# Reading a minibinder's interface with an archaeal ferredoxin

A glutamate stands out in this binding site, a negative charge on a helix with phenylalanines, a leucine and an isoleucine nearby. It belongs to the target, a ferredoxin from a Thermoproteota archaeon, which is paired here with a helical minibinder of 90 residues.

Target sequence: MVRAIIPDPERCVFCFECALACSHRMEGMFSPARSRVRVLEAREGHGIPVVCVQCPDRPCVEACPTGALSADGGVVRVDPELCVGCGSCHEACPAGAVWVLEGLAVKCEVCEDPPCVRICPTGALRVEDAPDEVRRAALDGLTRLLGGRKPA

Starting binder: GLEEAIEELEEIIEKVENDDEVSLIEAVEEAIEELEEHNVSPKYIMMMEILYQRFRREEAKGADVESEFDRGLAIVKLIYIIESLKQKLQ

In silico complex, binder last:
Amino acid sequence: MVRAIIPDPERCVFCFECALACSHRMEGMFSPARSRVRVLEAREGHGIPVVCVQCPDRPCVEACPTGALSADGGVVRVDPELCVGCGSCHEACPAGAVWVLEGLAVKCEVCEDPPCVRICPTGALRVEDAPDEVRRAALDGLTRLLGGRKPA
Amino acid sequence: GLEEAIEELEEIIEKVENDDEVSLIEAVEEAIEELEEHNVSPKYIMMMEILYQRFRREEAKGADVESEFDRGLAIVKLIYIIESLKQKLQ
């Protein structure tokens, strides 16, 4: 069981309030581009909330040349002192749920009392302790909907 | 047209930023009316309707919907809509 944010894109209404709440928590400002959850439009009025689901395969960890990304109890965290901003983790993640922001890899690290979950009007994001199969299925679901796209 | 909608939304942002001349809920309602009047894509109208309904639910619970968080949320959603409309004018 690993604590993760689990998206349910079928419920997403593309309001992106989750991204605003997340960026406000993480960066002190409302900026979708700085949010650790990023919402892509699937079709008019429906979104894909892309967030790291703490997948069991962890290709981002395998790709990191400095060891900046590592699992701690299943949750992958970024050590800013080791990260060199190379972007290998973003390329390795099928959903692009980790990327480089101003020279540092950033991703959801499952904050306490996640504001993205609290603000979502439809329950399209849940925080839970989830088994490997659930987290793997969530990533597969995101990647199918994305069709090769990654959040810009 | 879209240009007029953009100008009206920019004016609403100024009202929200310039202290409490208009309540935040009224500002959001005004924005929805402007988007509807100018036949803007339903998705932008829905984005603001979702915010409006959240604010109305908070008000019904006795909250004063005027916090810096509430104001910032409204302003940034309006900016997002304005920027999206500007791209369509290109």

Structures and outcomes alike are computed rather than measured, with each mutation's effect inferred from how a prediction model rates the interface.

The binder presents helices 3 and 4 to the target, along with the loop leading into helix 3. Each design makes one mutation in the current lead, which is initially the starting binder, and is compared with that lead. Mutations are always in the binder.

## The nonpolar face of helices 3 and 4

Could I50W, in helix 3, weaken the interaction with the target?

Result: Unlikely; it is predicted to strengthen it. The binder's Ile50 lies against the target's Val13, Cys15 and Pro121. Tryptophan keeps Val13 and Pro121, gives up Cys15 and reaches Thr122, while the binder's Phe69 picks up the target's Ala21. The broad indole ring probably covers these loop residues more fully than isoleucine can. This design becomes the current lead.

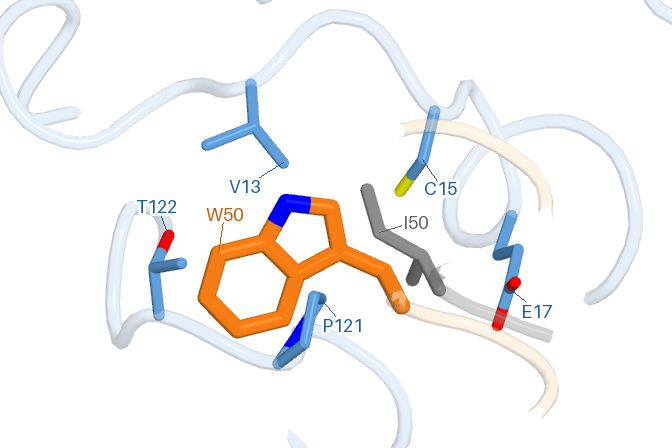
I50W is shown with the old side chain in gray, the new one in orange, and the target's Val13, Cys15, Glu17, Pro121 and Thr122 in blue. Only one of the repeated predictions is pictured each time, with dashes for its possible hydrogen bonds; the description keeps to bonds found in a majority of the models.

Does L73M, in helix 4, leave the binder binding better or worse than the current lead?

Result: Neither; predicted binding looks about equal. The binder's Leu73 touches the target's Glu17, Leu20 and Phe30. Methionine keeps them all and adds Ile119, with no evident benefit. A flexible nonpolar chain of similar size seems to do much the same job, and the lead keeps leucine.

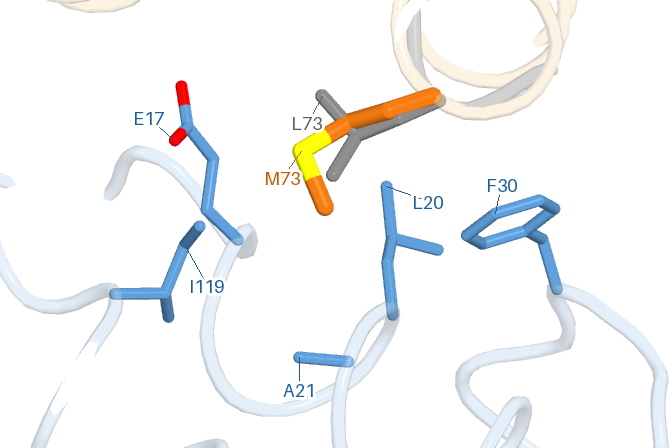
L73M is shown among the target's Glu17, Leu20, Ala21, Phe30 and Ile119.

Suppose someone swaps in L73Y at the same position. Would that be an upgrade for binding?

Result: No, a large predicted downgrade. Leucine nestles against the target's Glu17, Leu20 and Phe30, but with tyrosine the model cannot place the binder reliably, so there are no new contacts to read. A rigid ring tipped with a hydroxyl may be too bulky and polar for a space that accepts leucine or methionine.

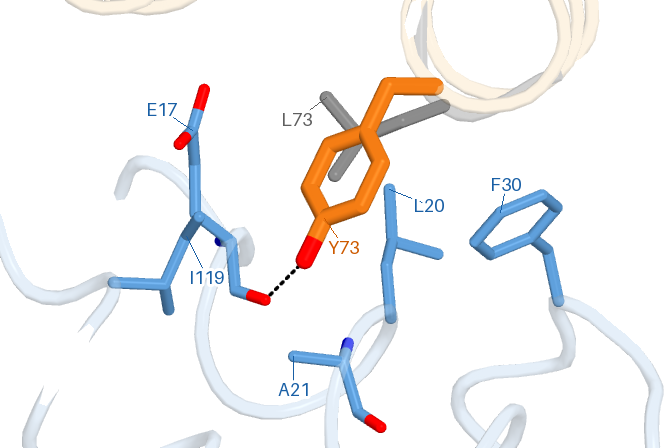
L73Y is shown with the target's Glu17, Leu20, Ala21, Phe30 and Ile119.

## The acidic side chains and the Phe30 patch

Is P42D, at the start of helix 3, harmful or helpful?

Result: Neither, according to the prediction. The binder's Pro42 only grazes the target's Glu44, and aspartate makes no lasting contact with the target. The binder's Leu51 comes to rest against the target's Glu17, without shifting the outcome. Position 42 appears too peripheral to matter much, and proline stays.

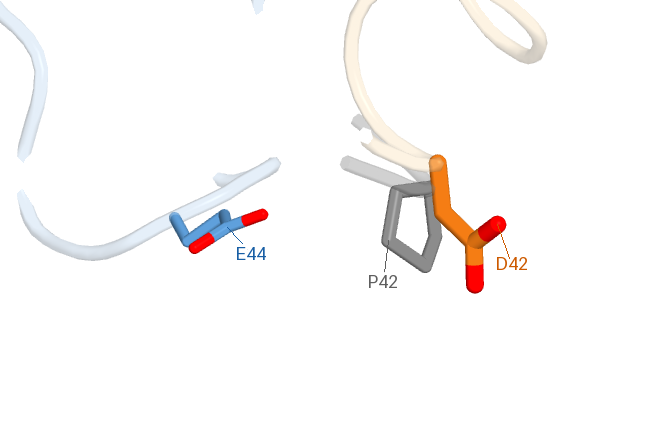
P42D is shown beside the target's Glu44.

Would R54F, further along helix 3, be a step backward for this binder?

Result: Yes, predicted binding worsens. The binder's Arg54 forms a salt bridge with the target's Glu17 and leans on Ile119. Phenylalanine retains only the Ile119 contact. Elsewhere in the binder, Trp50 gains the target's Cys15 and Leu51 gains packing and a backbone hydrogen bond with Glu17, while Leu73 loses touch with Glu17. The gains apparently cannot replace a long, positively charged side chain near that glutamate.

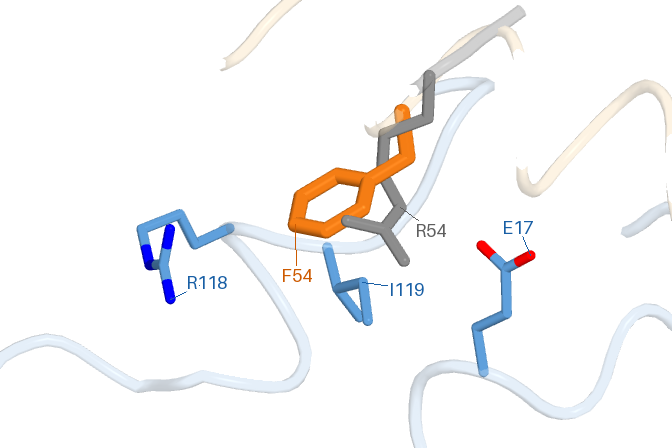
R54F is shown with the target's Glu17, Arg118 and Ile119.

Could G72S, in helix 4, weaken the interaction with the target?

Result: Yes, it is expected to weaken it greatly. The binder's Gly72 hardly meets the target's Phe30, whereas serine presses against the ring, and the binder's Phe69 loses the target's Ala21. These small changes do not readily explain so large a drop. One possibility is that Phe30 needs the room glycine leaves, so that even a small polar side chain gets in the way.

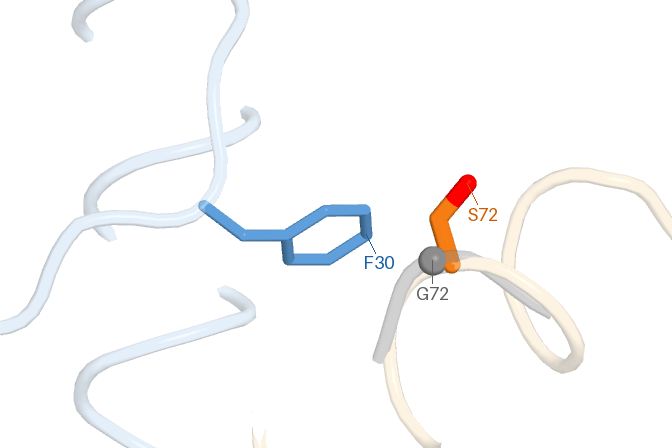
G72S is shown next to the target's Phe30.

Does K43V, early in helix 3, leave binding better or worse than in the current lead?

Result: Worse, in the model. The binder's Lys43 makes a salt bridge with the target's Glu41 and lies along Glu44. Valine, short and uncharged, merely brushes the target's Phe14, Glu44 and Gly45. This acidic edge of the site seems to call for lysine's reach and positive charge.

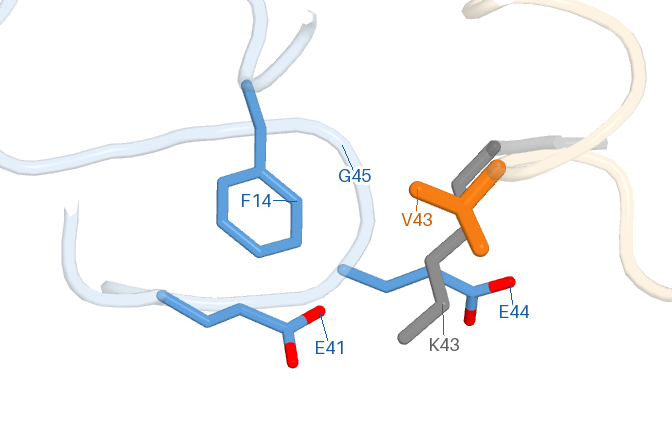
K43V is shown with the target's Phe14, Glu41, Glu44 and Gly45.

Suppose someone swaps in S41N, in the loop before helix 3. Would that be an upgrade?

Result: No, the prediction is more of a wash. The binder's Ser41 hydrogen-bonds to the target's Glu44, and asparagine does too. Both a hydroxyl and an amide can donate a hydrogen bond to a carboxylate, which probably makes them interchangeable here. The lead keeps serine.

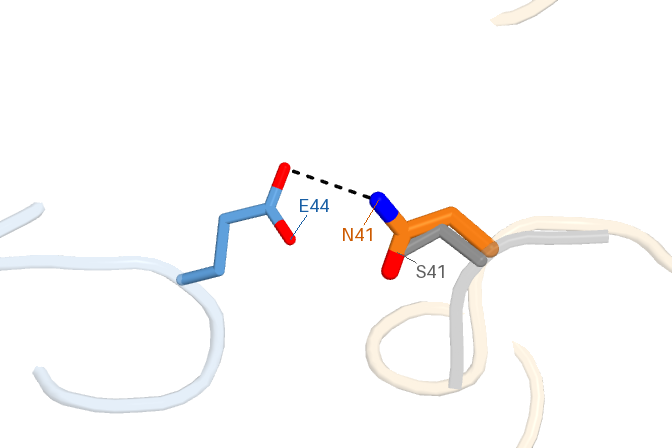
S41N is shown beside the target's Glu44.

## Around the target's Phe16, Glu17 and Leu20

Is K77E, in helix 4, harmful or helpful?

Result: Very harmful, the prediction suggests. The binder's Lys77 runs across the target's Phe16, Glu17 and Leu20 and forms a salt bridge with Glu17. Glutamate keeps the Leu20 packing but brings its own negative charge close to Glu17. The binder's Met47 also loses the target's Phe14, and its Leu73 loses Glu17 and Phe30. Losing the salt bridge, compounded by repulsion, plausibly unsettles the surrounding interface.

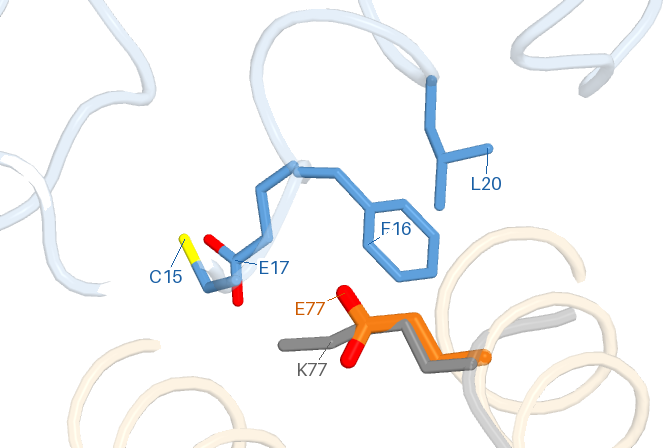
K77E is shown with the target's Cys15, Phe16, Glu17 and Leu20.

Would M47I, in helix 3, be a step backward?

Result: Yes, modelled binding declines. The binder's Met47 spans the target's Phe14 and Phe16, but isoleucine reaches only Phe16, and the binder's Leu73 slips off the target's Glu17. Both side chains are nonpolar, so shape is the likely difference: methionine is long and can bend around aromatic rings, while isoleucine is shorter and branches close to the backbone.

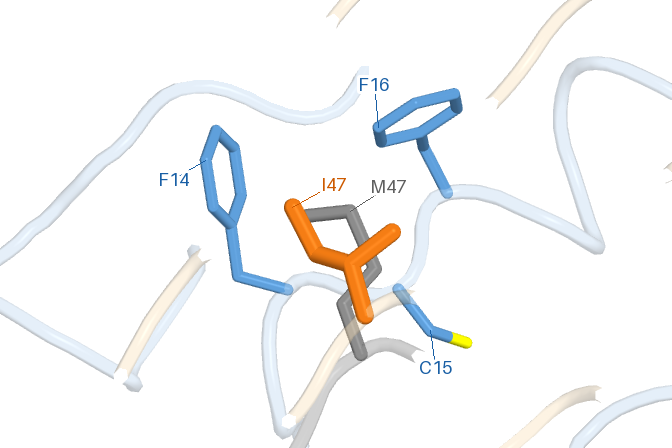
M47I is shown with the target's Phe14, Cys15 and Phe16.

Could L73F, back in helix 4, weaken the interaction?

Result: Yes, the model says it likely does. Phenylalanine keeps leucine's contacts with the target's Glu17, Leu20 and Phe30 and adds Ile119, and the binder's Leu51 gains a backbone hydrogen bond with Glu17. However, the binder's Phe69 loses the target's Ala21 and Ile119. Methionine reaches Ile119 without that cost, so the stiff ring may be crowding its neighbor. Tyrosine's still poorer showing fits this reading.

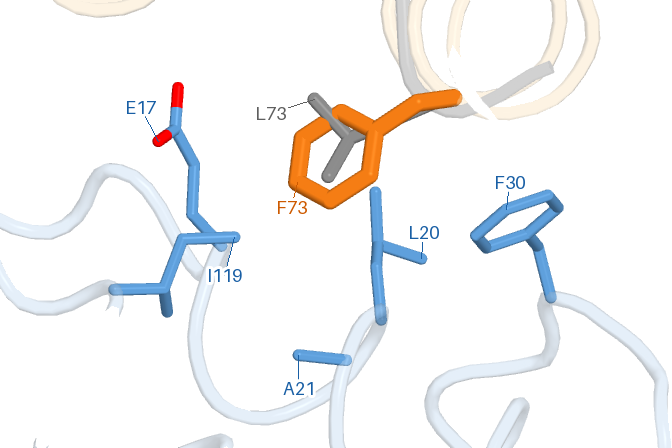
L73F is shown among the target's Glu17, Leu20, Ala21, Phe30 and Ile119.

## Helix 4 and the neighboring Arg54

Does V76G, in helix 4, leave binding better or worse than in the current lead?

Result: Better, as computed. The binder's Val76 sits against the target's Leu20 and Phe30, which glycine scarcely reaches. Other binder residues gain target contacts: Lys43 with Phe14, Trp50 with Cys15, and Leu73 with Ile119. Meanwhile, the binder's Ser41 and Lys43 let go of the target's Glu44, and its Phe69 leaves Ala21.

Glycine usually destabilizes a helix, and this mixed exchange does not fully account for the gain. Removing valine may let the binder settle more comfortably against the target. This design, with Trp50 and Gly76, becomes the current lead.

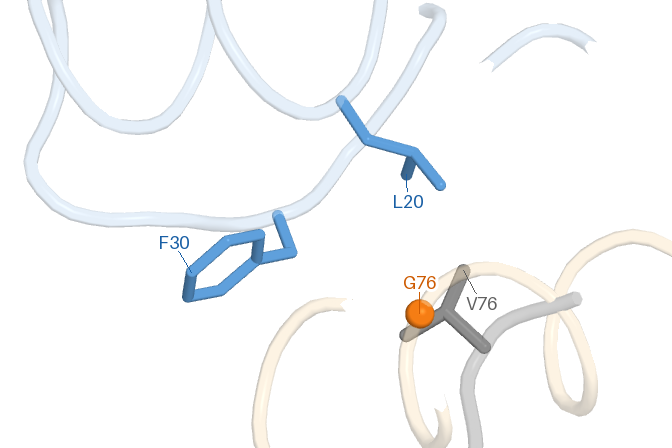
V76G is shown with the target's Leu20 and Phe30.

Suppose someone swaps in R54A, in helix 3. Would that be an upgrade?

Result: No, a predicted downgrade. In this lead, the binder's Arg54 rests on the target's Ile119 without showing the salt bridge to Glu17. Alanine has no stable contact with the target, and the binder's Tyr80 loses the target's Pro32. Since phenylalanine keeps Ile119 and also fares worse, arginine probably contributes through both its length and its charge, even when no direct salt bridge appears.

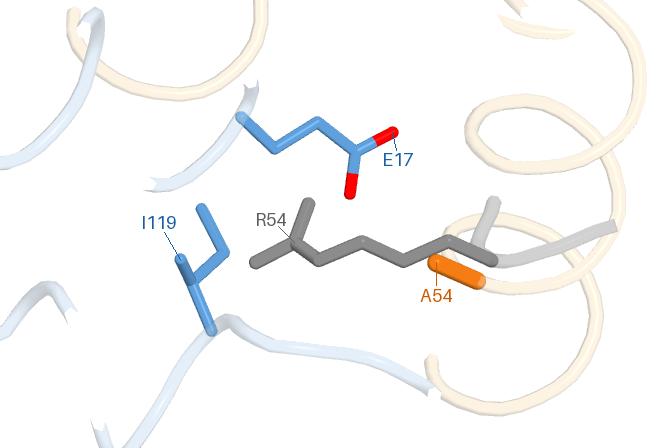
R54A is shown with the target's Glu17 and Ile119.

Is K77F, in helix 4, harmful or helpful?

Result: Strongly harmful to predicted binding. Here the binder's Lys77 packs against the target's Glu17 and Leu20, pairs with Glu17's charge and hydrogen-bonds to the backbone of Cys15. Phenylalanine touches Cys15, Phe16, Glu17 and Leu20 but can make neither polar bond. The binder's Met47 gains the target's Cys15, while its Phe69 loses Ile119. With both a neutral ring and glutamate faring so poorly, lysine's positive tip looks like the key feature.

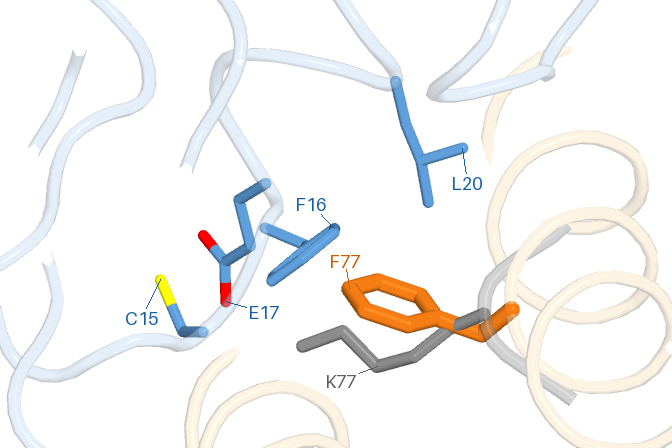
K77F is shown with the target's Cys15, Phe16, Glu17 and Leu20.

Would Y80T, further along helix 4, be a step backward?

Result: No, it is a predicted step forward. The binder's Tyr80 contacts the target's Phe16 and Pro32, and the much smaller threonine keeps both. The binder's Ser41 recovers its hydrogen bond to the target's Glu44, and its Lys43 lies against Glu44 again, although its Met47 loses Phe14. Shedding the ring may ease the fit enough to restore that far edge of the interface. This design becomes the current lead.

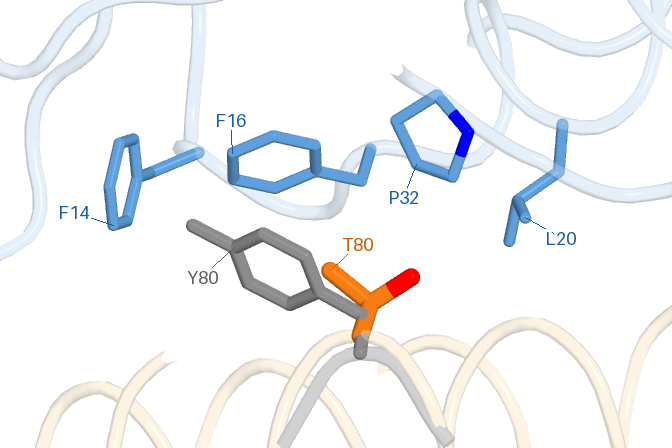
Y80T is shown with the target's Phe14, Phe16, Leu20 and Pro32.

## The whole interface

The best design overall carries I50W, V76G and Y80T. It is predicted to bind far better than the starting binder, and its interface is modelled with confidence.

Final binder: GLEEAIEELEEIIEKVENDDEVSLIEAVEEAIEELEEHNVSPKYIMMMEWLYQRFRREEAKGADVESEFDRGLAIGKLITIIESLKQKLQ

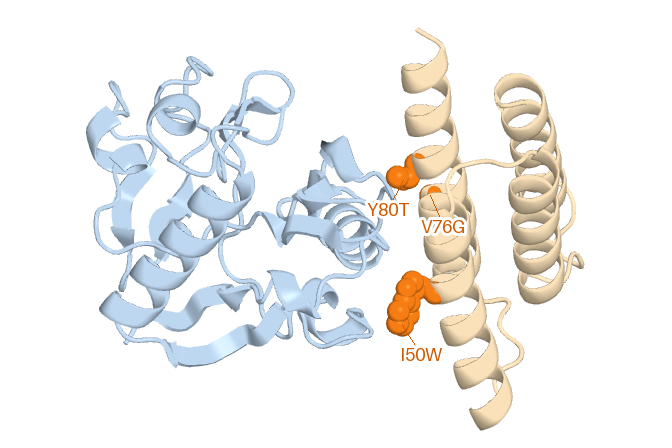
The whole final complex is shown with the target in pale blue, the binder in pale orange, and the side chains that differ from the start as orange spheres.

The predictions favor a binder that meets the target's glutamates with long, positively charged side chains. The binder's Lys77 and Arg54 both form salt bridges with Glu17 in the final model, and they hydrogen-bond to the target's backbone at Cys15 and Ile119, respectively. Its Lys43 pairs with the target's Glu41, while serine or asparagine at binder position 41 can serve Glu44.

For nonpolar packing, the predictions favor a broad tryptophan at binder position 50 over the target's Val13, Cys15, Pro121 and Thr122, methionine at 47 against Phe16, and leucine or methionine at 73 against Leu20 and Phe30. The binder's Phe69 covers the target's His24, Phe30 and Ile119, though no mutation tests it directly. The rest of helix 4's contact face does best with little bulk: glycine at 72 and 76 near the target's Phe30, and threonine at 80 against Phe16 and Pro32.

The changes to avoid in the binder, on these predictions, are removing the positive charge at 43, 54 or 77, placing an acid at 77, putting isoleucine at 47 or an aromatic ring at 73, and filling position 72 with even a side chain as small as serine.